Researcher: This site mixes exposed hydrophobic side chains, bare backbone and acidic residues, so a binder must cover greasy patches while satisfying polar neighbours. The target is a cupin type-2 domain-containing protein from Alphaproteobacteria.

Target sequence: MTKHSTGYVHHKAKNAIWEQGFREYFEYRDLELGNATNGGHYAQVIRAKKAFTGGTGHHAHNVPFHWTYILKGWIEFDFKGVGVTKLEAGDCQYMPEGCHHELMACSDDLEMIEMYSPGEIGDIKIPDWRK

Starting minibinder, 82 residues: MRRFSEDDEITEEEAEELVEEAVRDLRRLFRKRGIPEEMIEKGKKILESNAELLREHGLSFDEVKRRLKRLVNRLLFEPLGW

Folding the sequences together gives this model.
Amino acid sequence: MTKHSTGYVHHKAKNAIWEQGFREYFEYRDLELGNATNGGHYAQVIRAKKAFTGGTGHHAHNVPFHWTYILKGWIEFDFKGVGVTKLEAGDCQYMPEGCHHELMACSDDLEMIEMYSPGEIGDIKIPDWRK
Amino acid sequence: MRRFSEDDEITEEEAEELVEEAVRDLRRLFRKRGIPEEMIEKGKKILESNAELLREHGLSFDEVKRRLKRLVNRLLFEPLGW
Repeated sequence: MTKHSTGYVHHKAKNAIWEQGFREYFEYRDLELGNATNGGHYAQVIRAKKAFTGGTGHHAHNVPFHWTYILKGWIEFDFKGVGVTKLEAGDCQYMPEGCHHELMACSDDLEMIEMYSPGEIGDIKIPDWRK
Repeated sequence: MRRFSEDDEITEEEAEELVEEAVRDLRRLFRKRGIPEEMIEKGKKILESNAELLREHGLSFDEVKRRLKRLVNRLLFEPLGW
């Protein structure tokens, strides 16, 4: 994708690149928002390659804005102070900075949009899995 | 200064250079946090495979660099299940 001189970016779905991380059950599709905003914001689609159960351990993010929207399937989180929450297609959530949570499970057809700001993640201020 | 064009597709040599930089960052950050060495090796393999994927899709040097930096951060934030 080429960034126009105006700064306008059109990311086409046919050009999707599905990247892998440690979680074998997820793939990540960068939506080019980080590039378009020079690290001001970030967005990606996360999709499941298979169903997941068994938990990932509690952690927290150190970003001021973190938002997700469920496109397909479902995902369950356990939020400290809230409990287990199931998000279904059409649902969204806002996670405040420092919100302790754990991914508990997801359907094998899960797709969701994740956004956070700023788009560049610095050093972690609070270890998440040891509290 | 760069010896690579921002608009040209990344070369194999350029991708190897970016992977080496990303692995150094991963190793430094993981060791600082006491994450086991086996997870550093797993992360290295993930960085290598993702760089090859990005190169196969014809991304530029600057695009691959940005995505590998972000991937290092993701690997640092993802719970590892221990």

Modeller: Structures and outcomes alike are computed predictions, with no assay behind them. Initially, binder helix 2 lies along target I17 to F22, while helix 3 reaches target Y28, Y42 and I121. Every substitution is in the binder.

Researcher: Does the first step, loop substitution L59A with R74Q and L75I in helix 3, hurt binding?

Modeller: Yes, predicted binding suffers. Alanine loses leucine's contact with target I17, glutamine keeps target Y28 but drops the hydrogen bond to Q44, and isoleucine touches target F22 but no longer G21. The pose shifts, and any of these losses could contribute.

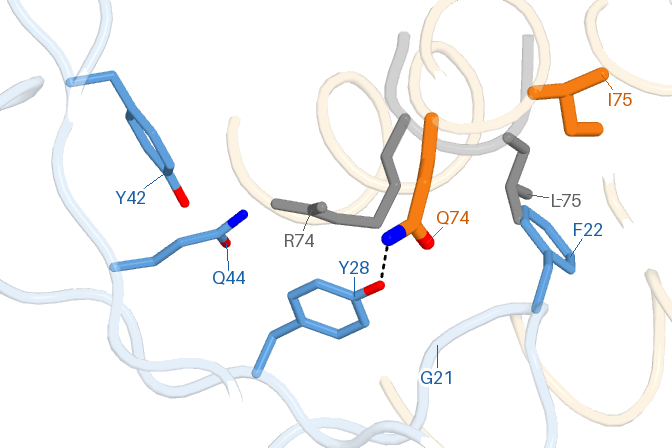
R74Q and L75I, old side chains gray and new ones orange, with target G21, F22, Y28 and Q44 in blue. Throughout, dashed lines are the polar contacts of just the one model drawn; the text follows the consensus of the predictions, so the two can differ.

Researcher: Is binding impaired by K32I, N50G and R74Q, one in each helix?

Modeller: Yes, in the prediction. Glycine removes binder N50's hydrogen bond to the target Q20 backbone and may loosen helix 2. Glutamine again loses target Q44, while isoleucine gives up only a glancing contact with target D123. The starting design stays.

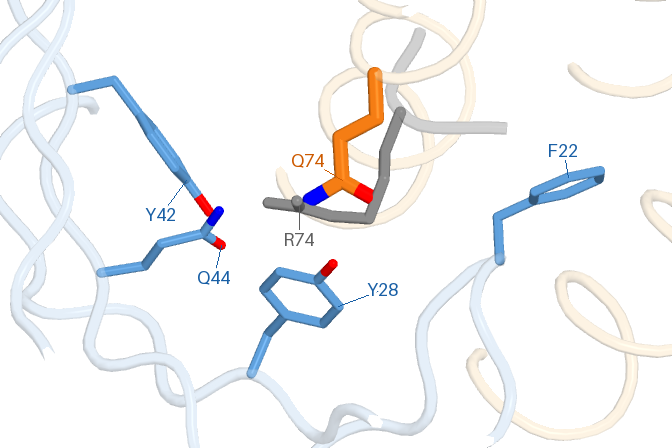
R74Q with target F22, Y28, Y42 and Q44.

Researcher: Stronger or weaker with L54F in helix 2, R70D in helix 3 and L80Y in the tail loop?

Modeller: Stronger, as modelled. Phenylalanine extends leucine's contact with target I17 to E19, and tyrosine finds target H61 where leucine had no steady partner. Aspartate keeps target Y42, though it sits near the like-charged target D30. The added aromatic packing may outweigh that repulsion. All three carry forward in the best design so far.

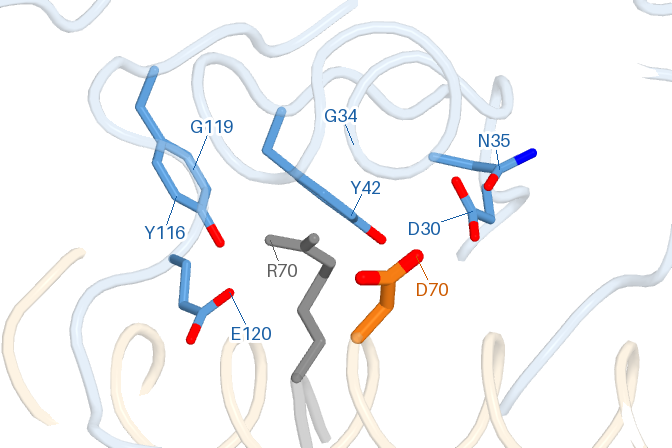
R70D with target D30, N35, Y42 and E120.

Researcher: Would F61Y, R66K and F77M, all in helix 3, disrupt binding?

Modeller: No, predicted binding looks undisturbed. Lysine preserves the hydrogen bond to target N35. Methionine retains target H61, V63, Y116 and I121, losing H66, so a flexible hydrophobic chain seems tolerable there. Tyrosine loses target W129. None is kept.

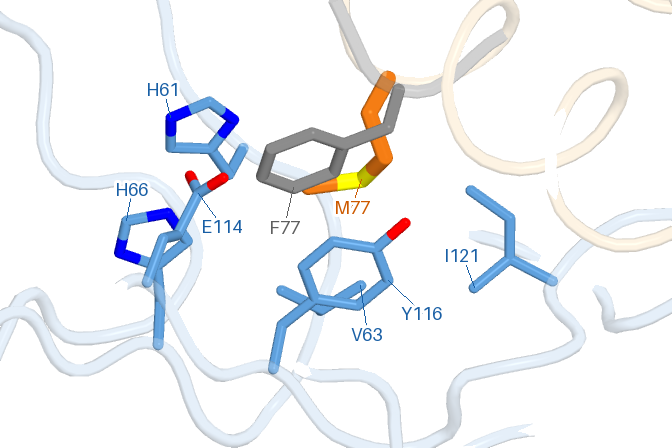
F77M with target H61, V63, H66, Y116 and I121.

Researcher: Does loop substitution T11S, with N50L and H57N in helix 2, weaken or strengthen the association?

Modeller: It greatly weakens the predicted association, leaving no reliable placement. Binder T11 has no steady partner, but H57 rests on target I17 and binder N50 bonds to the target Q20 backbone. Leucine's side chain cannot make that bond, a plausible part of the cost.

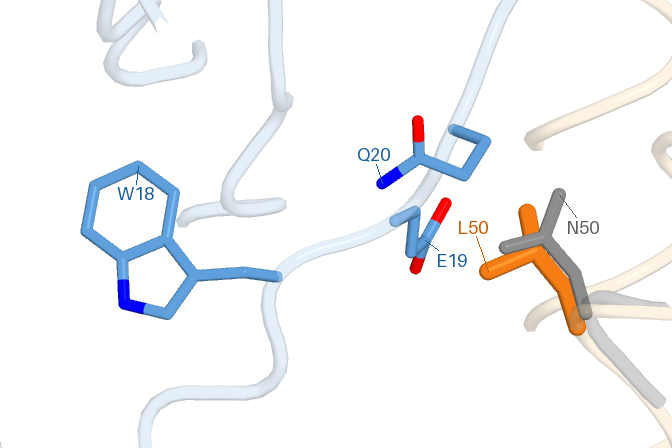
N50L laid onto the earlier pose, with target W18, E19 and Q20.

Researcher: Rank R28Y in helix 1, L76R in helix 3 and E78N in the tail against the best design so far.

Modeller: The best design so far is predicted to bind more strongly. Asparagine bonds to target H61, abandoning glutamate's contacts with target G21, F22, R23 and Y28. Arginine trades target I121 for I124 and I126, and tyrosine loses a bond to the target D123 backbone. The shifted pose's new contacts apparently fail to compensate.

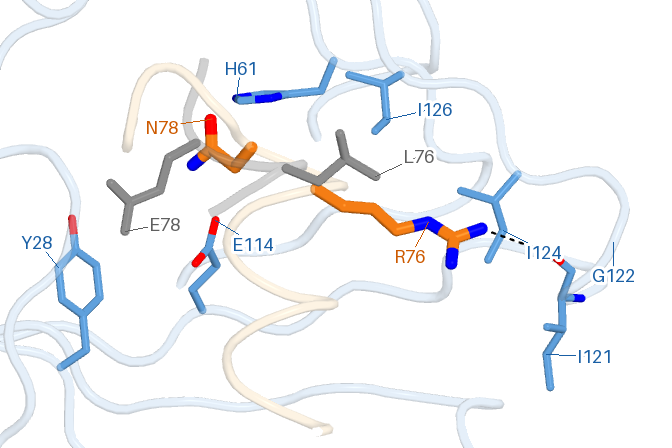
E78N and L76R with target Y28, H61, I121, I124 and I126.

Researcher: Does L71V in helix 3, with E78K and G81E in the tail, hurt binding?

Modeller: Yes, it is expected to. The charge reversal gives a salt bridge to target E114 but sacrifices the contacts around target F22, and the binder moves. Binder E81 gains a backbone hydrogen bond to target R23, while position 71 remains marginal. Glutamate's original network may be worth more than these gains.

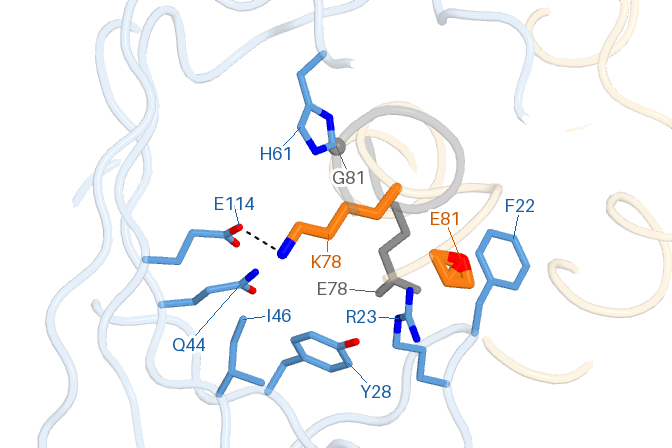
E78K and G81E with target F22, R23, Y28 and E114.

Researcher: Stronger or weaker with R66Q and F77Y in helix 3, plus P79K just beyond?

Modeller: Far weaker, by prediction. Tyrosine keeps target V63 and Y116 but loses H61, H66 and I121; perhaps its hydroxyl fits poorly. Glutamine loses the hydrogen bond to target N35, and lysine loses proline's backbone bond to target H59. The pose shifts, taking binder F30 and I46 off target F22.

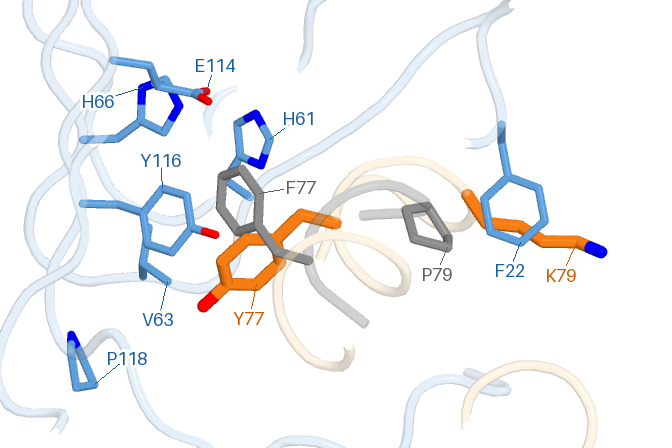
F77Y and P79K with target F22, H61, V63, H66 and Y116.

Researcher: Would E14R and A22V in helix 1, with K65R in helix 3, disrupt binding?

Modeller: Yes, modelled binding declines. Binder K65 lies against target I126 and P127 and pairs with D128, whereas arginine holds none of these despite its matching charge. Valine loses a faint touch on target I126, and binder position 14 has no steady contact either way.

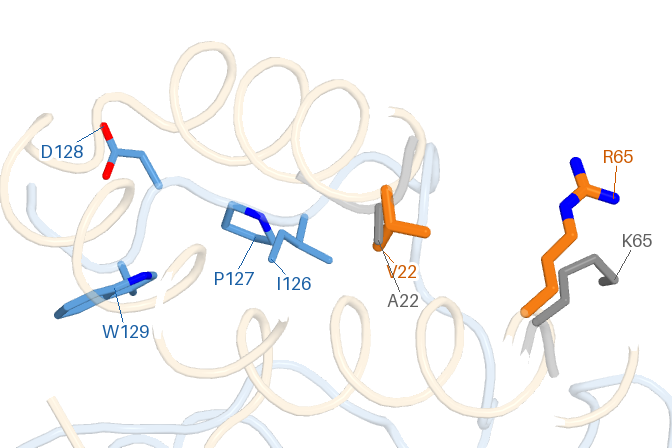
K65R and A22V with target I126, P127, D128 and W129.

Researcher: Do E21Y, I46V and R67I, in helices 1, 2 and 3, weaken or strengthen the association?

Modeller: They weaken it sharply in the prediction, and the new contacts are uncertain. Beforehand, the glutamate touches target P127, the isoleucine covers target G21 and F22, and the arginine pairs with target E19. Removing a positive charge beside that acid could be costly, as could shortening the isoleucine.

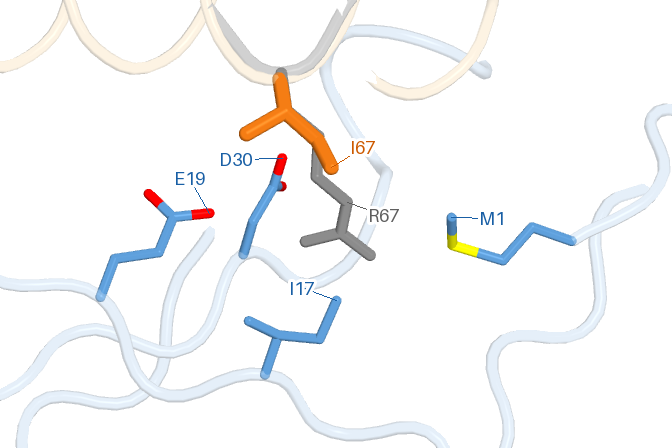
R67I laid onto the earlier pose, with target I17, E19 and D30.

Researcher: How do D25E in helix 1, K42E in helix 2 and terminal W82Q rank against the best design so far?

Modeller: Predicted binding looks equivalent. Binder E25 retains the bond to the target K125 backbone. Binder E42 still leans on target F22, though without lysine's hydrogen bond. Glutamine exchanges tryptophan's faint contacts for target T56. These are not carried forward.

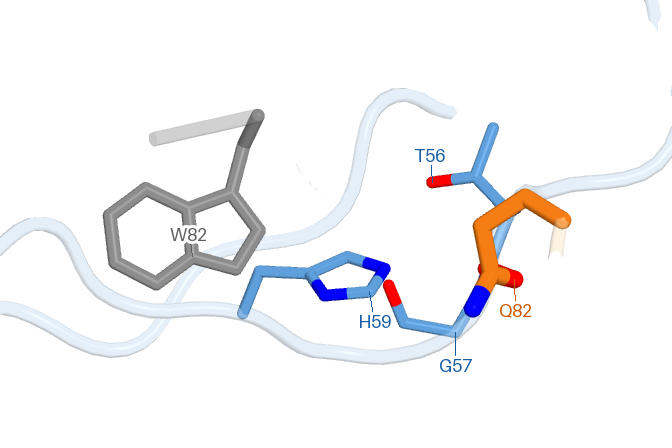
W82Q with target T56, G57 and H59, the old binder laid onto the new pose.

Researcher: Does L29F in helix 1, with L71K and L75K in helix 3, hurt binding?

Modeller: Yes, computed binding falls. Binder K71 gains a salt bridge to target E19 and a bond to the Q20 backbone. However, in the shifted pose binder K75 loses target F22 and binder F29 loses target G122. The polar gains seem not to replace the leucines' packing.

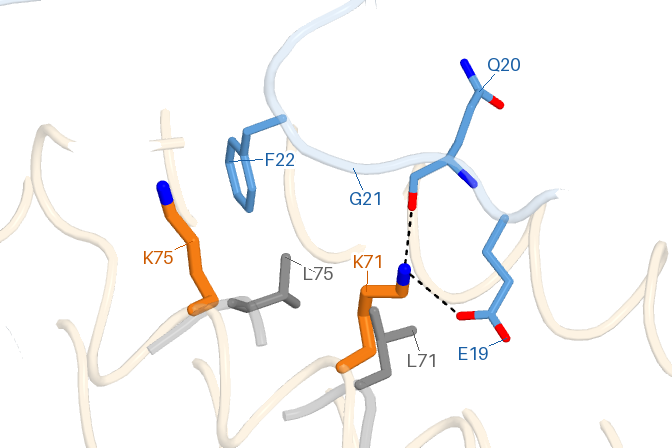
L75K and L71K with target E19, Q20, G21 and F22.

Researcher: Is binding impaired by loop substitution L59T, with L68I and L71Y in helix 3?

Modeller: Yes, severely, as modelled. Threonine only grazes target I17, where leucine sits firmly, and isoleucine loses a light touch on target I126. Tyrosine reaches target F22, but the binder moves and loses its bond to the target I121 backbone. Added bulk and poorer coverage of I17 may both matter.

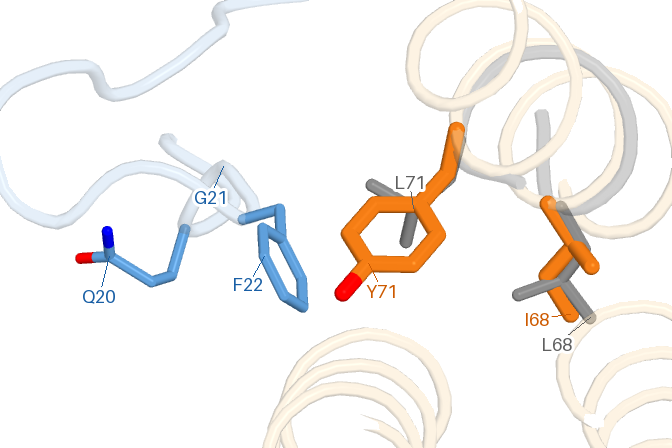
L71Y and L68I with target Q20, G21 and F22, the old binder laid onto the new pose.

Researcher: Stronger or weaker with E21Q in helix 1, plus L68M and R74D in helix 3?

Modeller: Much weaker in the prediction, with no dependable pose. Binder R74 pairs with target E19, bonds to the Q20 backbone and lies against Y28 and Q44. Aspartate is shorter and would probably repel that acid. The other substitutions alter residues touching target P127 and, faintly, I126, so the cause is not isolated.

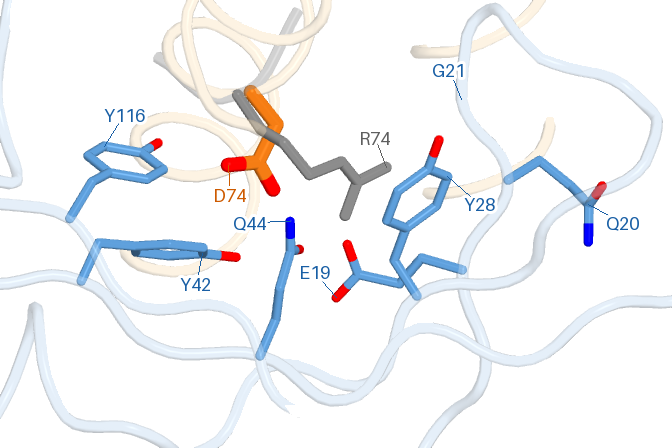
R74D laid onto the earlier pose, with target E19, Q20, Y28 and Q44.

Researcher: Would I46Q in helix 2, R67F in helix 3 and terminal W82Y disrupt binding?

Modeller: Yes, predicted binding drops steeply, and the placement is unreliable. Glutamine makes the hydrophobic contact with target G21 and F22 polar, and phenylalanine cannot keep arginine's salt bridge to target E19. Either seems a likelier cause than replacing a tryptophan that only brushes the target.

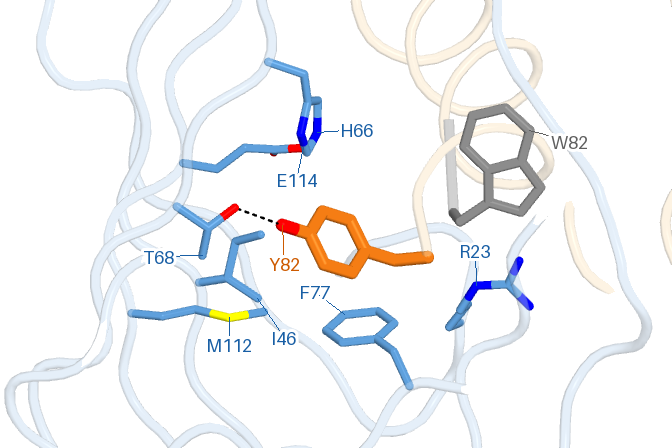
W82Y with target R23, H66, M112 and E114.

Researcher: Do R33H in helix 1, R67K in helix 3 and terminal W82Q weaken or strengthen the association?

Modeller: They strengthen the predicted association. Histidine moves a hydrogen bond from the target I121 backbone to G122 and adds packing against target K125 and I126. Lysine gives up target I17 but pairs with both E19 and D30, which may suit this acidic patch. Glutamine merely skims target T56. The pose shifts, and all three carry forward, with credit unresolved.

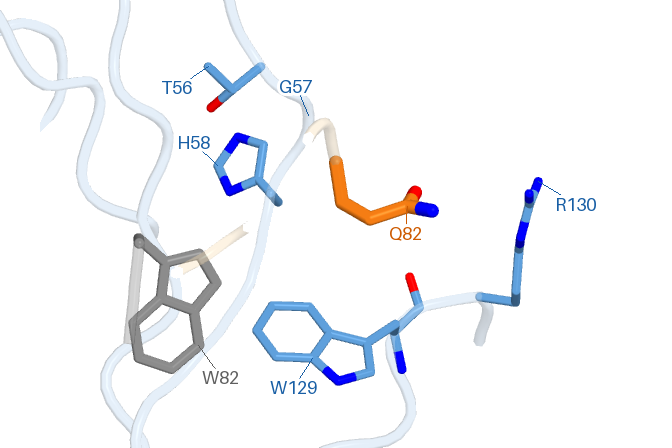
W82Q with target T56, G57 and W129, the old binder laid onto the new pose.

Researcher: Rank N50I and H57R in helix 2, with K67R in helix 3, against this new best design so far.

Modeller: The best design so far is predicted to bind far more strongly; the variant has no trustworthy pose. Isoleucine cannot reproduce asparagine's bond to the target Q20 backbone. The arginines might also disturb histidine's contact with target I17 and lysine's pairing with target E19 and D30.

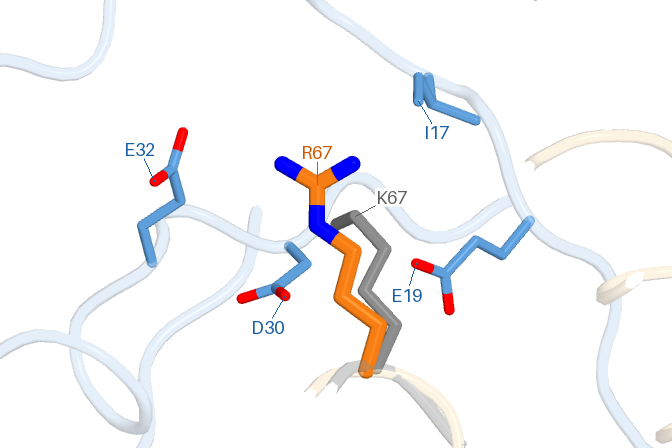
K67R laid onto the earlier pose, with target I17, E19, D30 and E32.

Researcher: Do L53K and H57R in helix 2, with G81A in the tail, hurt binding?

Modeller: No, modelled binding is essentially unchanged. Lysine trades packing on target I17 for a bond to the W18 backbone. Arginine keeps target I17 and bonds to the A16 backbone, while alanine loses only a slight touch on target T56. This suggests H57R alone does not explain the previous step. None is kept.

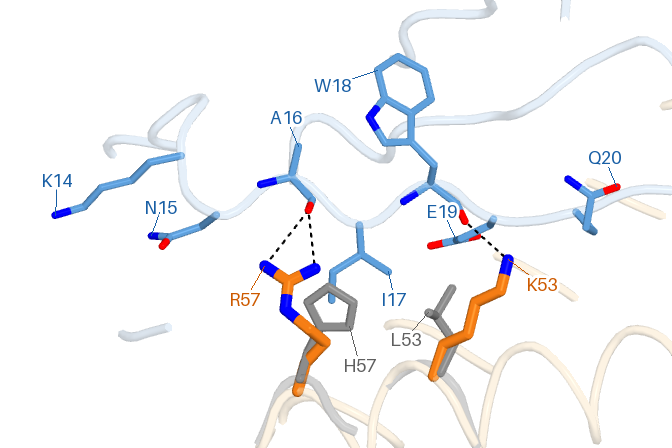
L53K and H57R with target A16, I17 and W18.

Researcher: Which design is best overall?

Modeller: The one carrying R33H, L54F, R67K, R70D, L80Y and W82Q. It has a confidently modelled interface and is predicted to bind far better than the start.

Final sequence: MRRFSEDDEITEEEAEELVEEAVRDLRRLFRKHGIPEEMIEKGKKILESNAELFREHGLSFDEVKRKLKDLVNRLLFEPYGQ

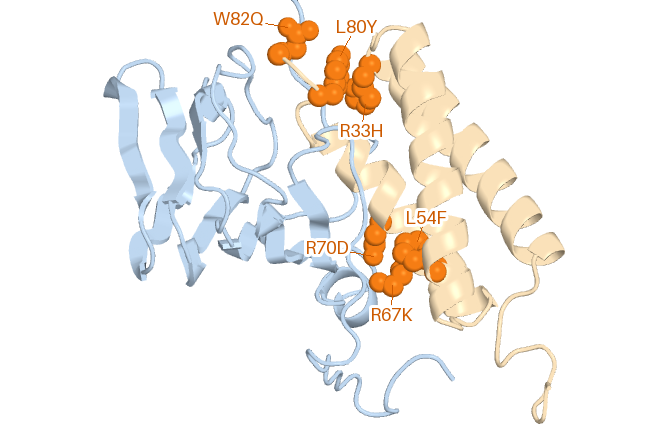
The final complex, target pale blue and binder pale orange, with side chains that differ from the start as orange spheres.

Researcher: What does this target want from a binder?

Modeller: The substitutions come in groups, so individual preferences are inferences. The predictions favor hydrophobic cover for target F22, from binder F30, I46 and L75, and for target I17, from binder F54 and L59. Binder position 77 suits phenylalanine or methionine against target V63, Y116 and I121.

They also favor binder N50 and E78 bonding to the target backbone from Q20 to R23, and positive binder K67 and R74 facing the acidic patch around target E19. Binder positions 53, 57 and 82 look more forgiving. They disfavor removing those hydrogen bonds, putting hydrophobic or acidic residues in place of those positive charges, and trading packing on target F22 for a new salt bridge.